Designing a nanobody against a Paracoccus CsbD family protein

The target was a CsbD family protein from Paracoccus, possibly a single domain of it: MEWDRVAKNWLKLREDIQDKWSELSDEEIDIVAGNRERLAGKLQEKYGWTREHAEGEVDRFLRMGGTHGPGGGPDD

The starting design was a nanobody of 123 residues: QVQLVESGGGLVQAGGSLRLSCAASGRTVGIRSSAWFRQAPGKEREFVAAVNRFGNTEYADSVKGRFTISRDNAKNTVFLQMNSLKPEDTAVYYCAADGFRLLSTDEDFYDYWGQGTQVTVSS

The predicted pose of the binder on its target:
């Protein structure tokens, strides 16, 4: 599972992204532009998370897609 | 830890119909999109159809109007109804699935794959 498949499909994944992180606006998604580091930074800003927590959210999105909400609880 | 098993392939005369099934087992709650690809002898594997858990579908131009993809969420099963079959539909058909709901035509997008089922259409 490589970030490249997310980056290549960034704009097509808007609905997957917003399913996971409903606080991200269309404009914010455009600004992130598939950049992993910018995504983690935007999540810190929007949700008040540590960088480590935001990076964990990004990792879970890559592995699991968009069906669980923010906050990082187990998807089951 | 998702396993996909295709079934329903076989020999059929041109103009006939077949219904393929793809049964998923394991951690299937994470599957949000599913697709069919096919590979004819000597050719690259190509996209056929895709469906997501919201009922959106995509089809290759060569199969539009003849093939229908559908899913049964309760059974973790995806179907491909193939009508008006032609000899050029002869191929091994593969089921694929992924955790994103995006319907991609790129085979490298999908994480999970079945072993394939043979479809042979005689003239």
């Amino acid at each position: 599972m490589e970030w490249d498949r997310v980056a290549k499909n960034w704009l097509k994944l808007r609905e997957d992204i917003q399913d996971k992180w409903s606080e991200l606006s269309d404009e914010e998604i455009d600004i992130v532009a598939g950049n992993r580091e910018r995504l983690a930074g935007k999540l810190q800003e929007k949700y008040g998370w540590t960088r480590e927590h935001a990076e964990g959210e990004v990792d879970r999105f890559l592995r699991m897609g968009g069906t669980h909400g923010p906050g990082g609880g187990p998807d089951d | 830890q998702v396993q996909l098993v295709e079934s329903g392939g076989g020999l059929v005369q041109a103009g006939g119909s077949l219904r393929l099934s793809c049964a998923a087992s394991g951690r299937t709650v994470g599957i949000r999109s599913s697709a069919w690809f096919r590979q004819a002898p000597g050719k690259e594997r190509e996209f056929v159809a895709a469906v997501n858990r919201f009922g959106n579908t995509e089809y290759a131009d060569s199969v539009k109007g003849r093939f229908t993809i559908s899913r049964d969420n309760a059974k973790n099963t995806v179907f491909l109804q193939m009508n008006s079959l032609k000899p050029e539909d002869t191929a091994v058909y593969y089921c694929a699935a992924d955790g994103f709901r995006l319907l991609s035509t790129d085979e490298d997008f999908y994480d999970y794959w079945g072993q394939g089922t043979q479809v042979t259409v005689s003239s």

This design had no reliable predicted position on the target. All structures and changes in binding described here were computed, not measured. Each round mutated the parent, meaning the best design so far, and was compared with it. Residues are numbered sequentially along each chain rather than by an antibody scheme.

1. The first round changed R to L at position 53 in CDR2 and D to P at position 98 in CDR3. The variant looked like a worse predicted binder than the parent and was dropped. Neither design docked convincingly, so contacts could not explain the difference.

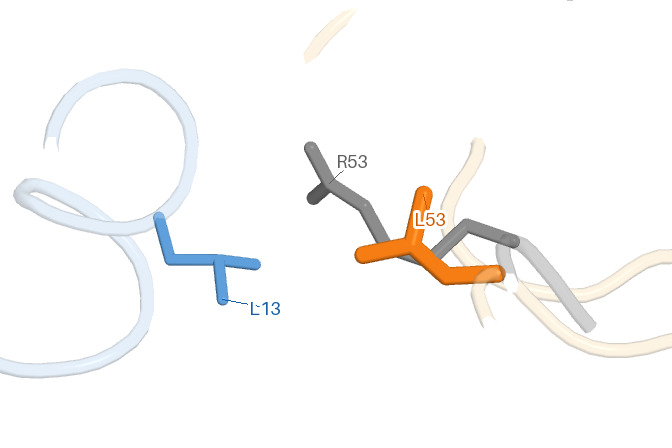
R to L at position 53 near target L13, with the old binder overlaid on the new pose (old side chain gray, new orange, target blue). Each close-up shows one of several predicted models, with close polar atoms joined by dashes; the discussion ignores those that don't recur across predictions.

2. CDR3 received G to P at position 99, R to L at 101 and L to G at 102. Together these lowered predicted affinity, and the parent stayed. The placement remained uncertain, and no single mutation could be blamed.

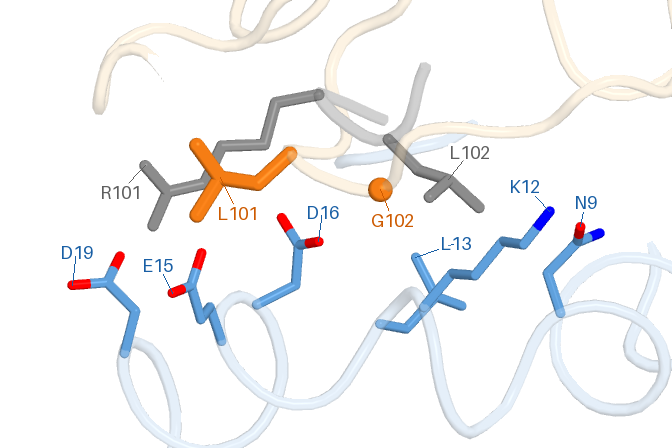
R to L at position 101 and L to G at 102, with target N9, K12, L13, E15, D16 and D19.

3. Next came G to D at position 99 and D to E at 111, both in CDR3. The computed verdict was an impaired binder, which was discarded. The more acidic loop still yielded no dependable interface to interpret.

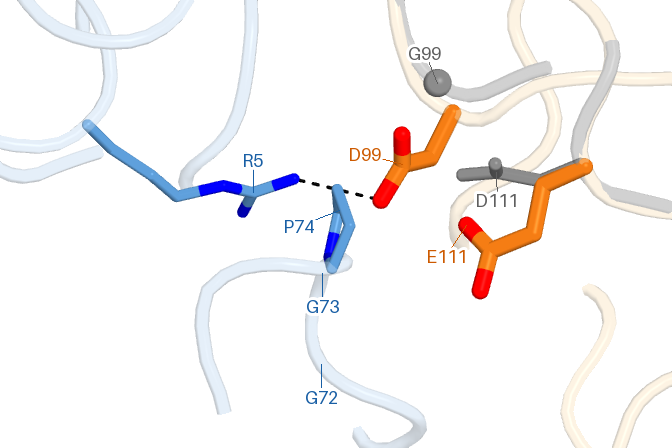
G to D at position 99 and D to E at 111, old binder overlaid, with target R5, G72, G73 and P74.

4. R to K at position 32 in CDR1 was paired with G to N at 99 in CDR3. In the prediction this looked like a poorer binder, so the parent was retained. Again the docking was too uncertain to supply a reason.

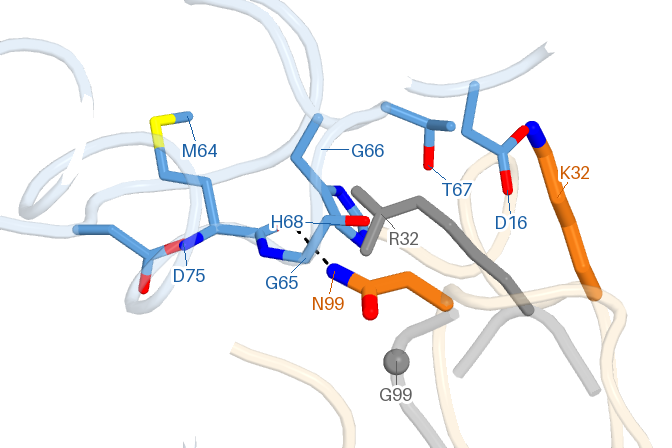
R to K at position 32 and G to N at 99, with target D16, M64 through H68, and D75.

5. This round changed F to R at position 54 in CDR2 and D to Q at 111 in CDR3. The pair raised predicted affinity, and the variant became the parent. A credible pose appeared, in which binder R54 formed a salt bridge with target E15 and rested against D76. Binder Q111 lay against target R5 and hydrogen-bonded to the backbone of R63. A positive charge plausibly suited the acidic surface around E15, although neither mutation was tested alone.

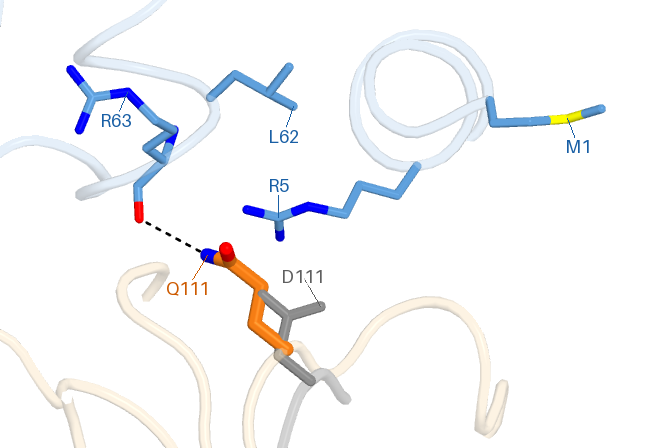
D to Q at position 111, with target M1, R5, L62 and R63.

6. R to K at position 32 in CDR1 came with D to S at 98 and R to L at 101 in CDR3. The computed verdict was an improved binder, and all three were kept. As the pose shifted, binder position 32 exchanged a hydrogen bond with target T67 for a salt bridge with D19, while S98 only grazed target M64, losing the aspartate's bridge to R5. Binder L101 gave up the arginine's bridges to target E15, D19 and D76, but leaned on E15 and kept its backbone hydrogen bond to D16. Binder F100 moved from target R5 and V6 to M1 and M64, and binder G99 bonded backbone to backbone with M64. This new fit may have outweighed the lost charge pairs.

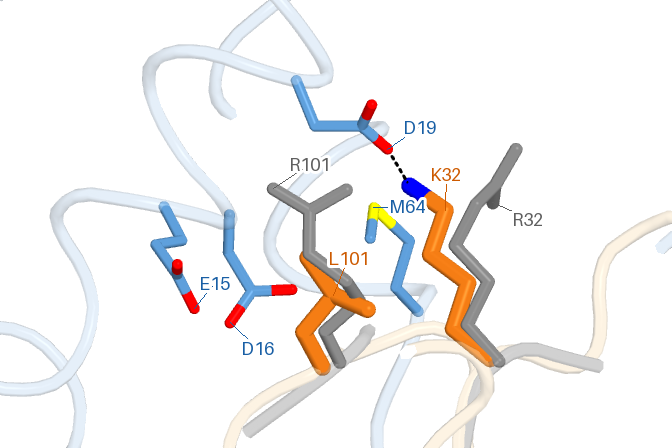
R to K at position 32 and R to L at 101, old binder overlaid, with target E15, D16, D19 and M64.

7. The mutations were R to A at position 54 in CDR2, with G to Y at 99 and D to E at 106 in CDR3. The variant looked like a far worse predicted binder and was dropped. In the parent, binder R54 and D106 had formed salt bridges with target E15 and R5, respectively, but now no reliable pose remained. Alanine removed one of those charges, and tyrosine may have obstructed the close backbone approach that glycine allowed.

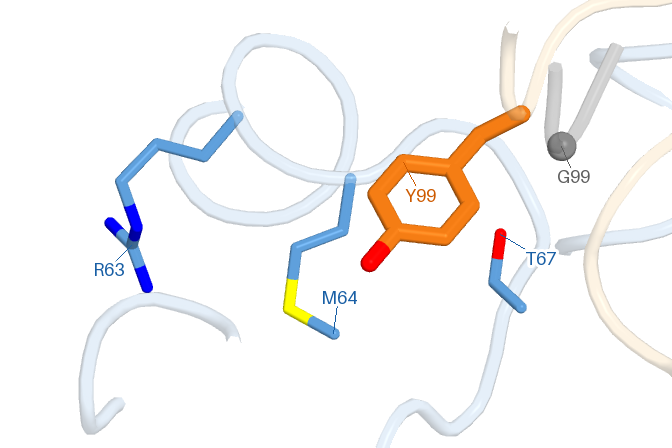
G to Y at position 99, with target R63, M64 and T67.

8. G to S at position 30 in CDR1 accompanied L to G at 102 in CDR3. They increased modelled affinity and were carried forward. Binder S30 merely brushed target M64. Binder G102 lost the leucine's packing against target N9, K12 and L13, yet kept the backbone bond to D16. The pose moved: binder G99 switched its backbone partner to target G65, binder S104 hydrogen-bonded to target N9, and binder D106 gained a salt bridge with target K8, while binder K32 lost its bridge. Removing bulk perhaps let the loop settle better against the helical surface.

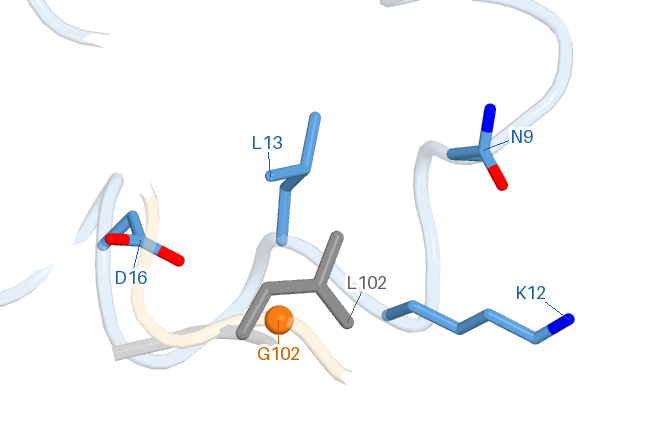
L to G at position 102, with target N9, K12, L13 and D16.

9. CDR3 received S to Q at position 98, S to L at 104 and D to E at 108. The predicted verdict was a severely impaired binder, and the parent stayed. The variant could no longer be placed reliably. Leucine could not make the serine's side-chain hydrogen bond to target N9, and the longer residues at 98 and 108 may have fitted poorly beside target G65 and R5.

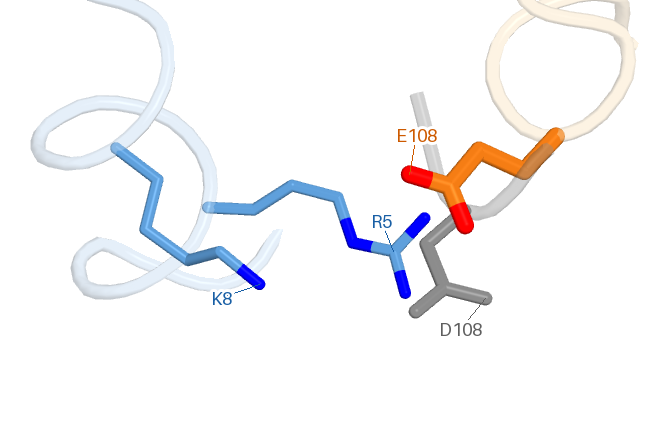
D to E at position 108, with target R5 and K8.

10. This round combined R to F at position 54 in CDR2 with D to E at 108 and Q to D at 111 in CDR3. As modelled, it looked like a much worse binder and was set aside. Binder F54 only skimmed target E15, where arginine had formed salt bridges with both E15 and D19. Binder E108 held target R5 only through a backbone hydrogen bond, while binder D111 took over the salt bridge to R5 and contacted target G65 and G66. Those gains apparently did not cover the losses.

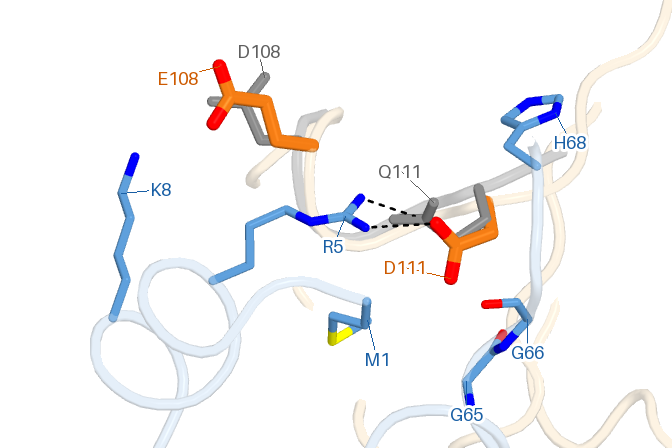
Q to D at position 111 and D to E at 108, with target M1, R5, K8, G65, G66 and H68.

11. Each CDR took one mutation: S to T at position 34, N to S at 56 and D to Y at 108. These raised predicted affinity, giving a new parent. Neither T34 nor S56 of the binder touched the target consistently. Binder Y108 lay against target R5 without the former salt bridge, and binder F109 replaced Q111 against target M1. An aromatic ring can pair favorably with arginine, which may have helped, though indirect effects of the other two mutations remained possible.

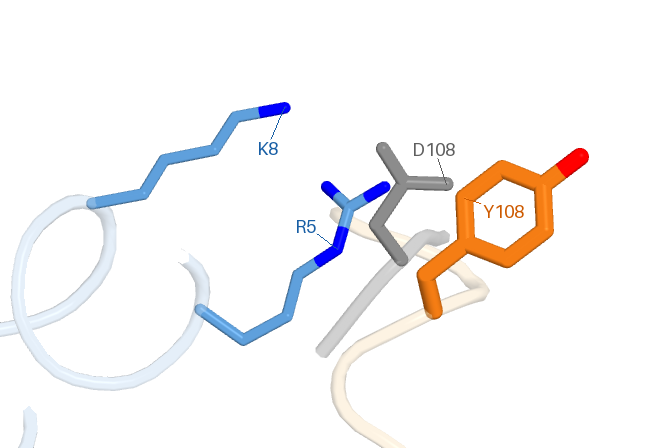
D to Y at position 108, with target R5 and K8.

12. CDR3 received G to K at position 99, L to R at 101 and Q to D at 111. The computed verdict was a greatly impaired binder, which was discarded. Binder R101 regained salt bridges with target E15, D19 and D76, but the pose shifted. Binder K99 reached target L62 and R63, losing the backbone bond to G65, and binder D111 lost the glutamine's hold on target G65, G66 and H68. Binder F100 also left target M64. Extra charge pairs seemed a poor substitute for that close fit.

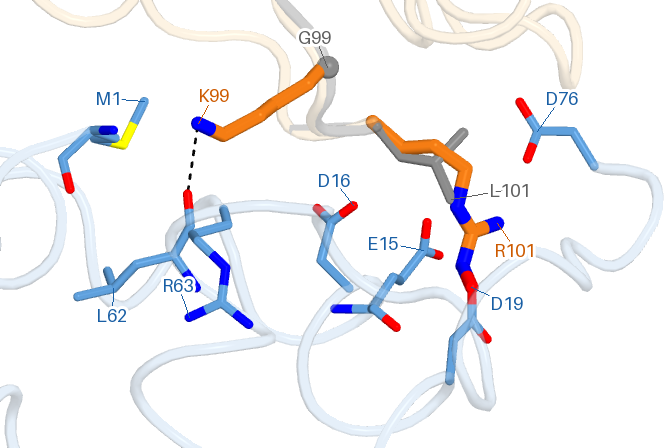
L to R at position 101 and G to K at 99, old binder overlaid, with target E15, D16, D19, L62, R63 and D76.

13. S to T at position 104 was paired with F to Y at 109, both in CDR3. The variant looked like a better predicted binder and became the parent. Binder T104 kept the hydrogen bond to target N9 and added packing there, plausibly through its extra methyl group. Binder Y109 covered target M1, N9 and L13, as phenylalanine had. Binder D106 also gained a hydrogen bond to N9, suggesting that the two mutations together tightened the fit around that residue.

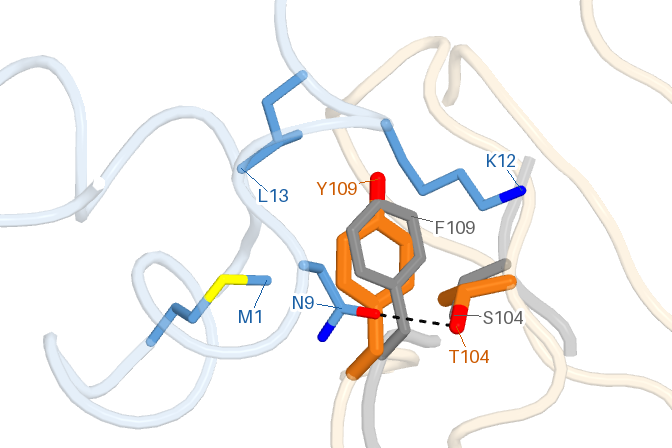
F to Y at position 109 and S to T at 104, with target M1, N9, K12 and L13.

14. Next were S to H at position 98 and Y to L at 108 in CDR3. They sharply lowered predicted affinity and were not kept. Binder H98 hardly reached target G65, and binder L108 still lay against target R5. Nearby, however, binder T104 lost its packing on target N9, and binder D106 lost its packing on target K8 and its bond to N9. That loosening, or the missing ring beside R5, may have contributed.

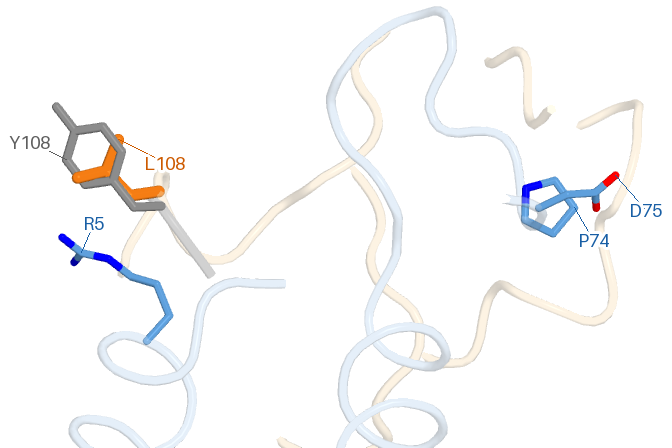
Y to L at position 108, with target R5, P74 and D75.

15. CDR3 received F to W at position 100 and L to I at 101. The modelled verdict was an impaired binder, so the parent stayed. Binder F100 had nestled among target M1, L13, D16, F61, M64 and G65. Tryptophan left M1, reached R5, V6 and L62, and hydrogen-bonded to the F61 backbone, while binder I101 added contact with target E15. However, binder D106 lost its salt bridge to R5, binder Y108 left R5, and binder Y109 left M1. The larger ring may have gained contacts at its neighbors' expense.

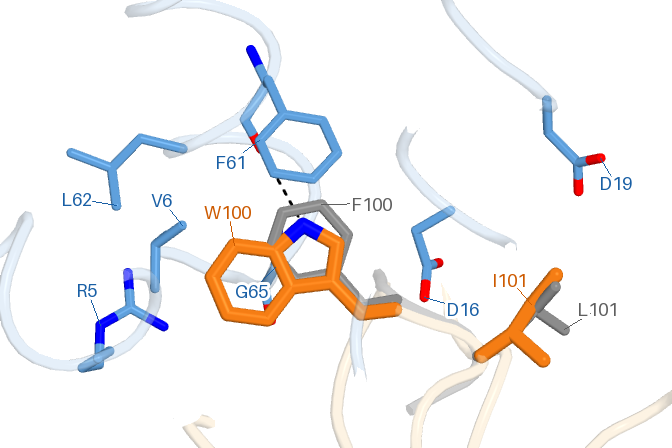
F to W at position 100 and L to I at 101, with target R5, V6, D16, D19, F61, L62 and G65.

16. The mutations were L to F at position 101, Y to A at 109 and Y to R at 112, all in CDR3. The result looked like a far weaker predicted binder and was dropped. Binder F101 kept the backbone bond to target D16 and added packing on E15, while binder position 112 moved from target G66 to T67. Binder A109 made only glancing contacts where tyrosine had covered target M1, N9 and L13, a likely cost that was not isolated.

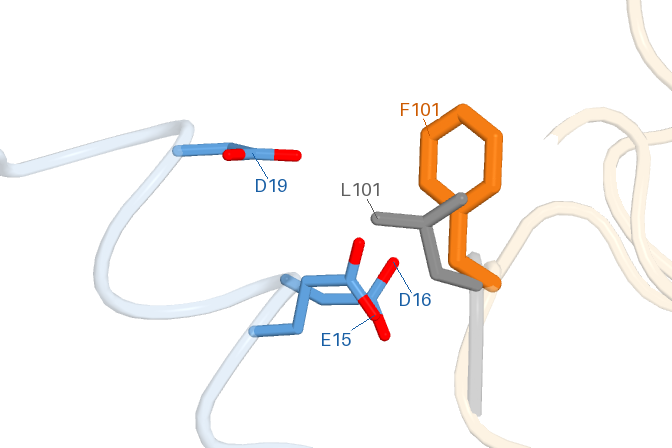
L to F at position 101, with target E15, D16 and D19.

17. E to N at position 58 in CDR2 came with L to A at 103 and Y to D at 108 in CDR3. These greatly reduced computed affinity, and the parent stayed. No trustworthy pose remained. In the parent, E58 had made no lasting contact, L103 had only grazed target K12, and Y108 had rested on target R5. Earlier parents had docked with aspartate at 108, so these contacts did not fully explain the collapse.

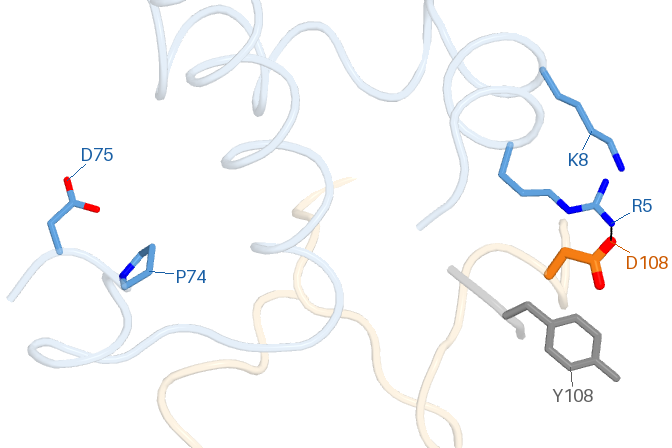
Y to D at position 108, with target R5, K8, P74 and D75.

18. F to Y at position 100 was paired with G to Q at 102 in CDR3. The predicted verdict was a severely impaired binder, which was discarded. Binder Y100 hydrogen-bonded to the backbone of target F61 and L62 but left L13, which binder Q102 now touched. The pose shifted, breaking the bonds from binder G99 to target G65 and from binder T104 to target N9. The added hydroxyl, the bulk at 102, or both may have pushed the loop out of place.

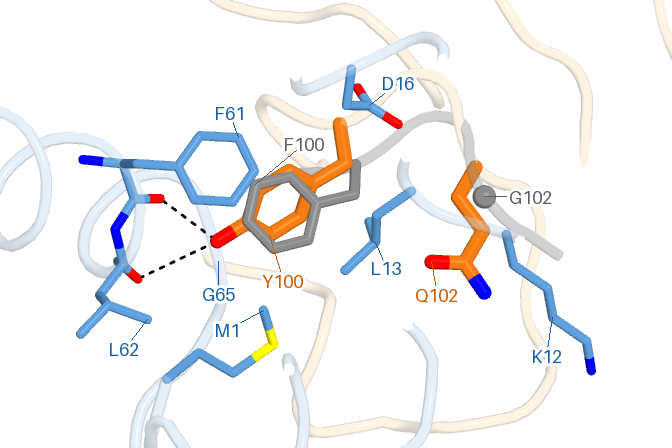
F to Y at position 100 and G to Q at 102, with target M1, K12, L13, D16, F61, L62 and G65.

The best design came from round 13 and carried the mutations of rounds 5, 6, 8, 11 and 13. It had a confidently modelled interface and was predicted to bind far better than the start.

Its sequence was: QVQLVESGGGLVQAGGSLRLSCAASGRTVSIKSTAWFRQAPGKEREFVAAVNRRGSTEYADSVKGRFTISRDNAKNTVFLQMNSLKPEDTAVYYCAASGFLGLTTDEYYYQYWGQGTQVTVSS

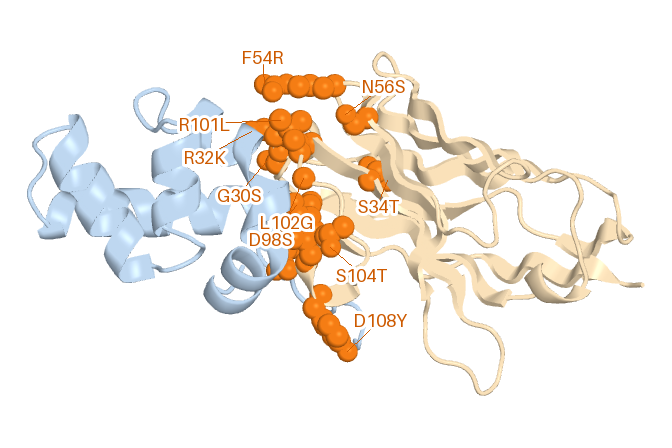
The whole final complex, target pale blue and binder pale orange, with side chains that differ from the start as orange spheres.

Against this target, the predictions favored an interface carried by CDR3, supported by a positive R54 in CDR2 facing target E15 and D19. They favored phenylalanine at binder position 100, seated among the hydrophobic target residues M1, L13, F61 and M64. Around it they preferred glycine at 99 and 102 and leucine at 101, whose backbones bonded to target G65 and D16. Further along the binder, they favored a small hydroxyl-bearing T104 at target N9, an acidic D106 and aromatic Y108 at target R5, and an aromatic Y109 over target M1, N9 and L13. Binder Q111, a neutral amide, and Y112 rested against the target loop at G66.

The predictions disfavored variants that removed the charge at binder position 54, replaced glycine at 99, enlarged the ring at 100, removed the rings at 108 or 109, or put an acid at 111. Because mutations always came in groups, these preferences were inferences, and context mattered: L101 and G102 belonged both to the losing variant of round 2 and to the best design. Overall, the predictions favored preserving the close fit of CDR3 over adding salt bridges or bulk that disturbed it.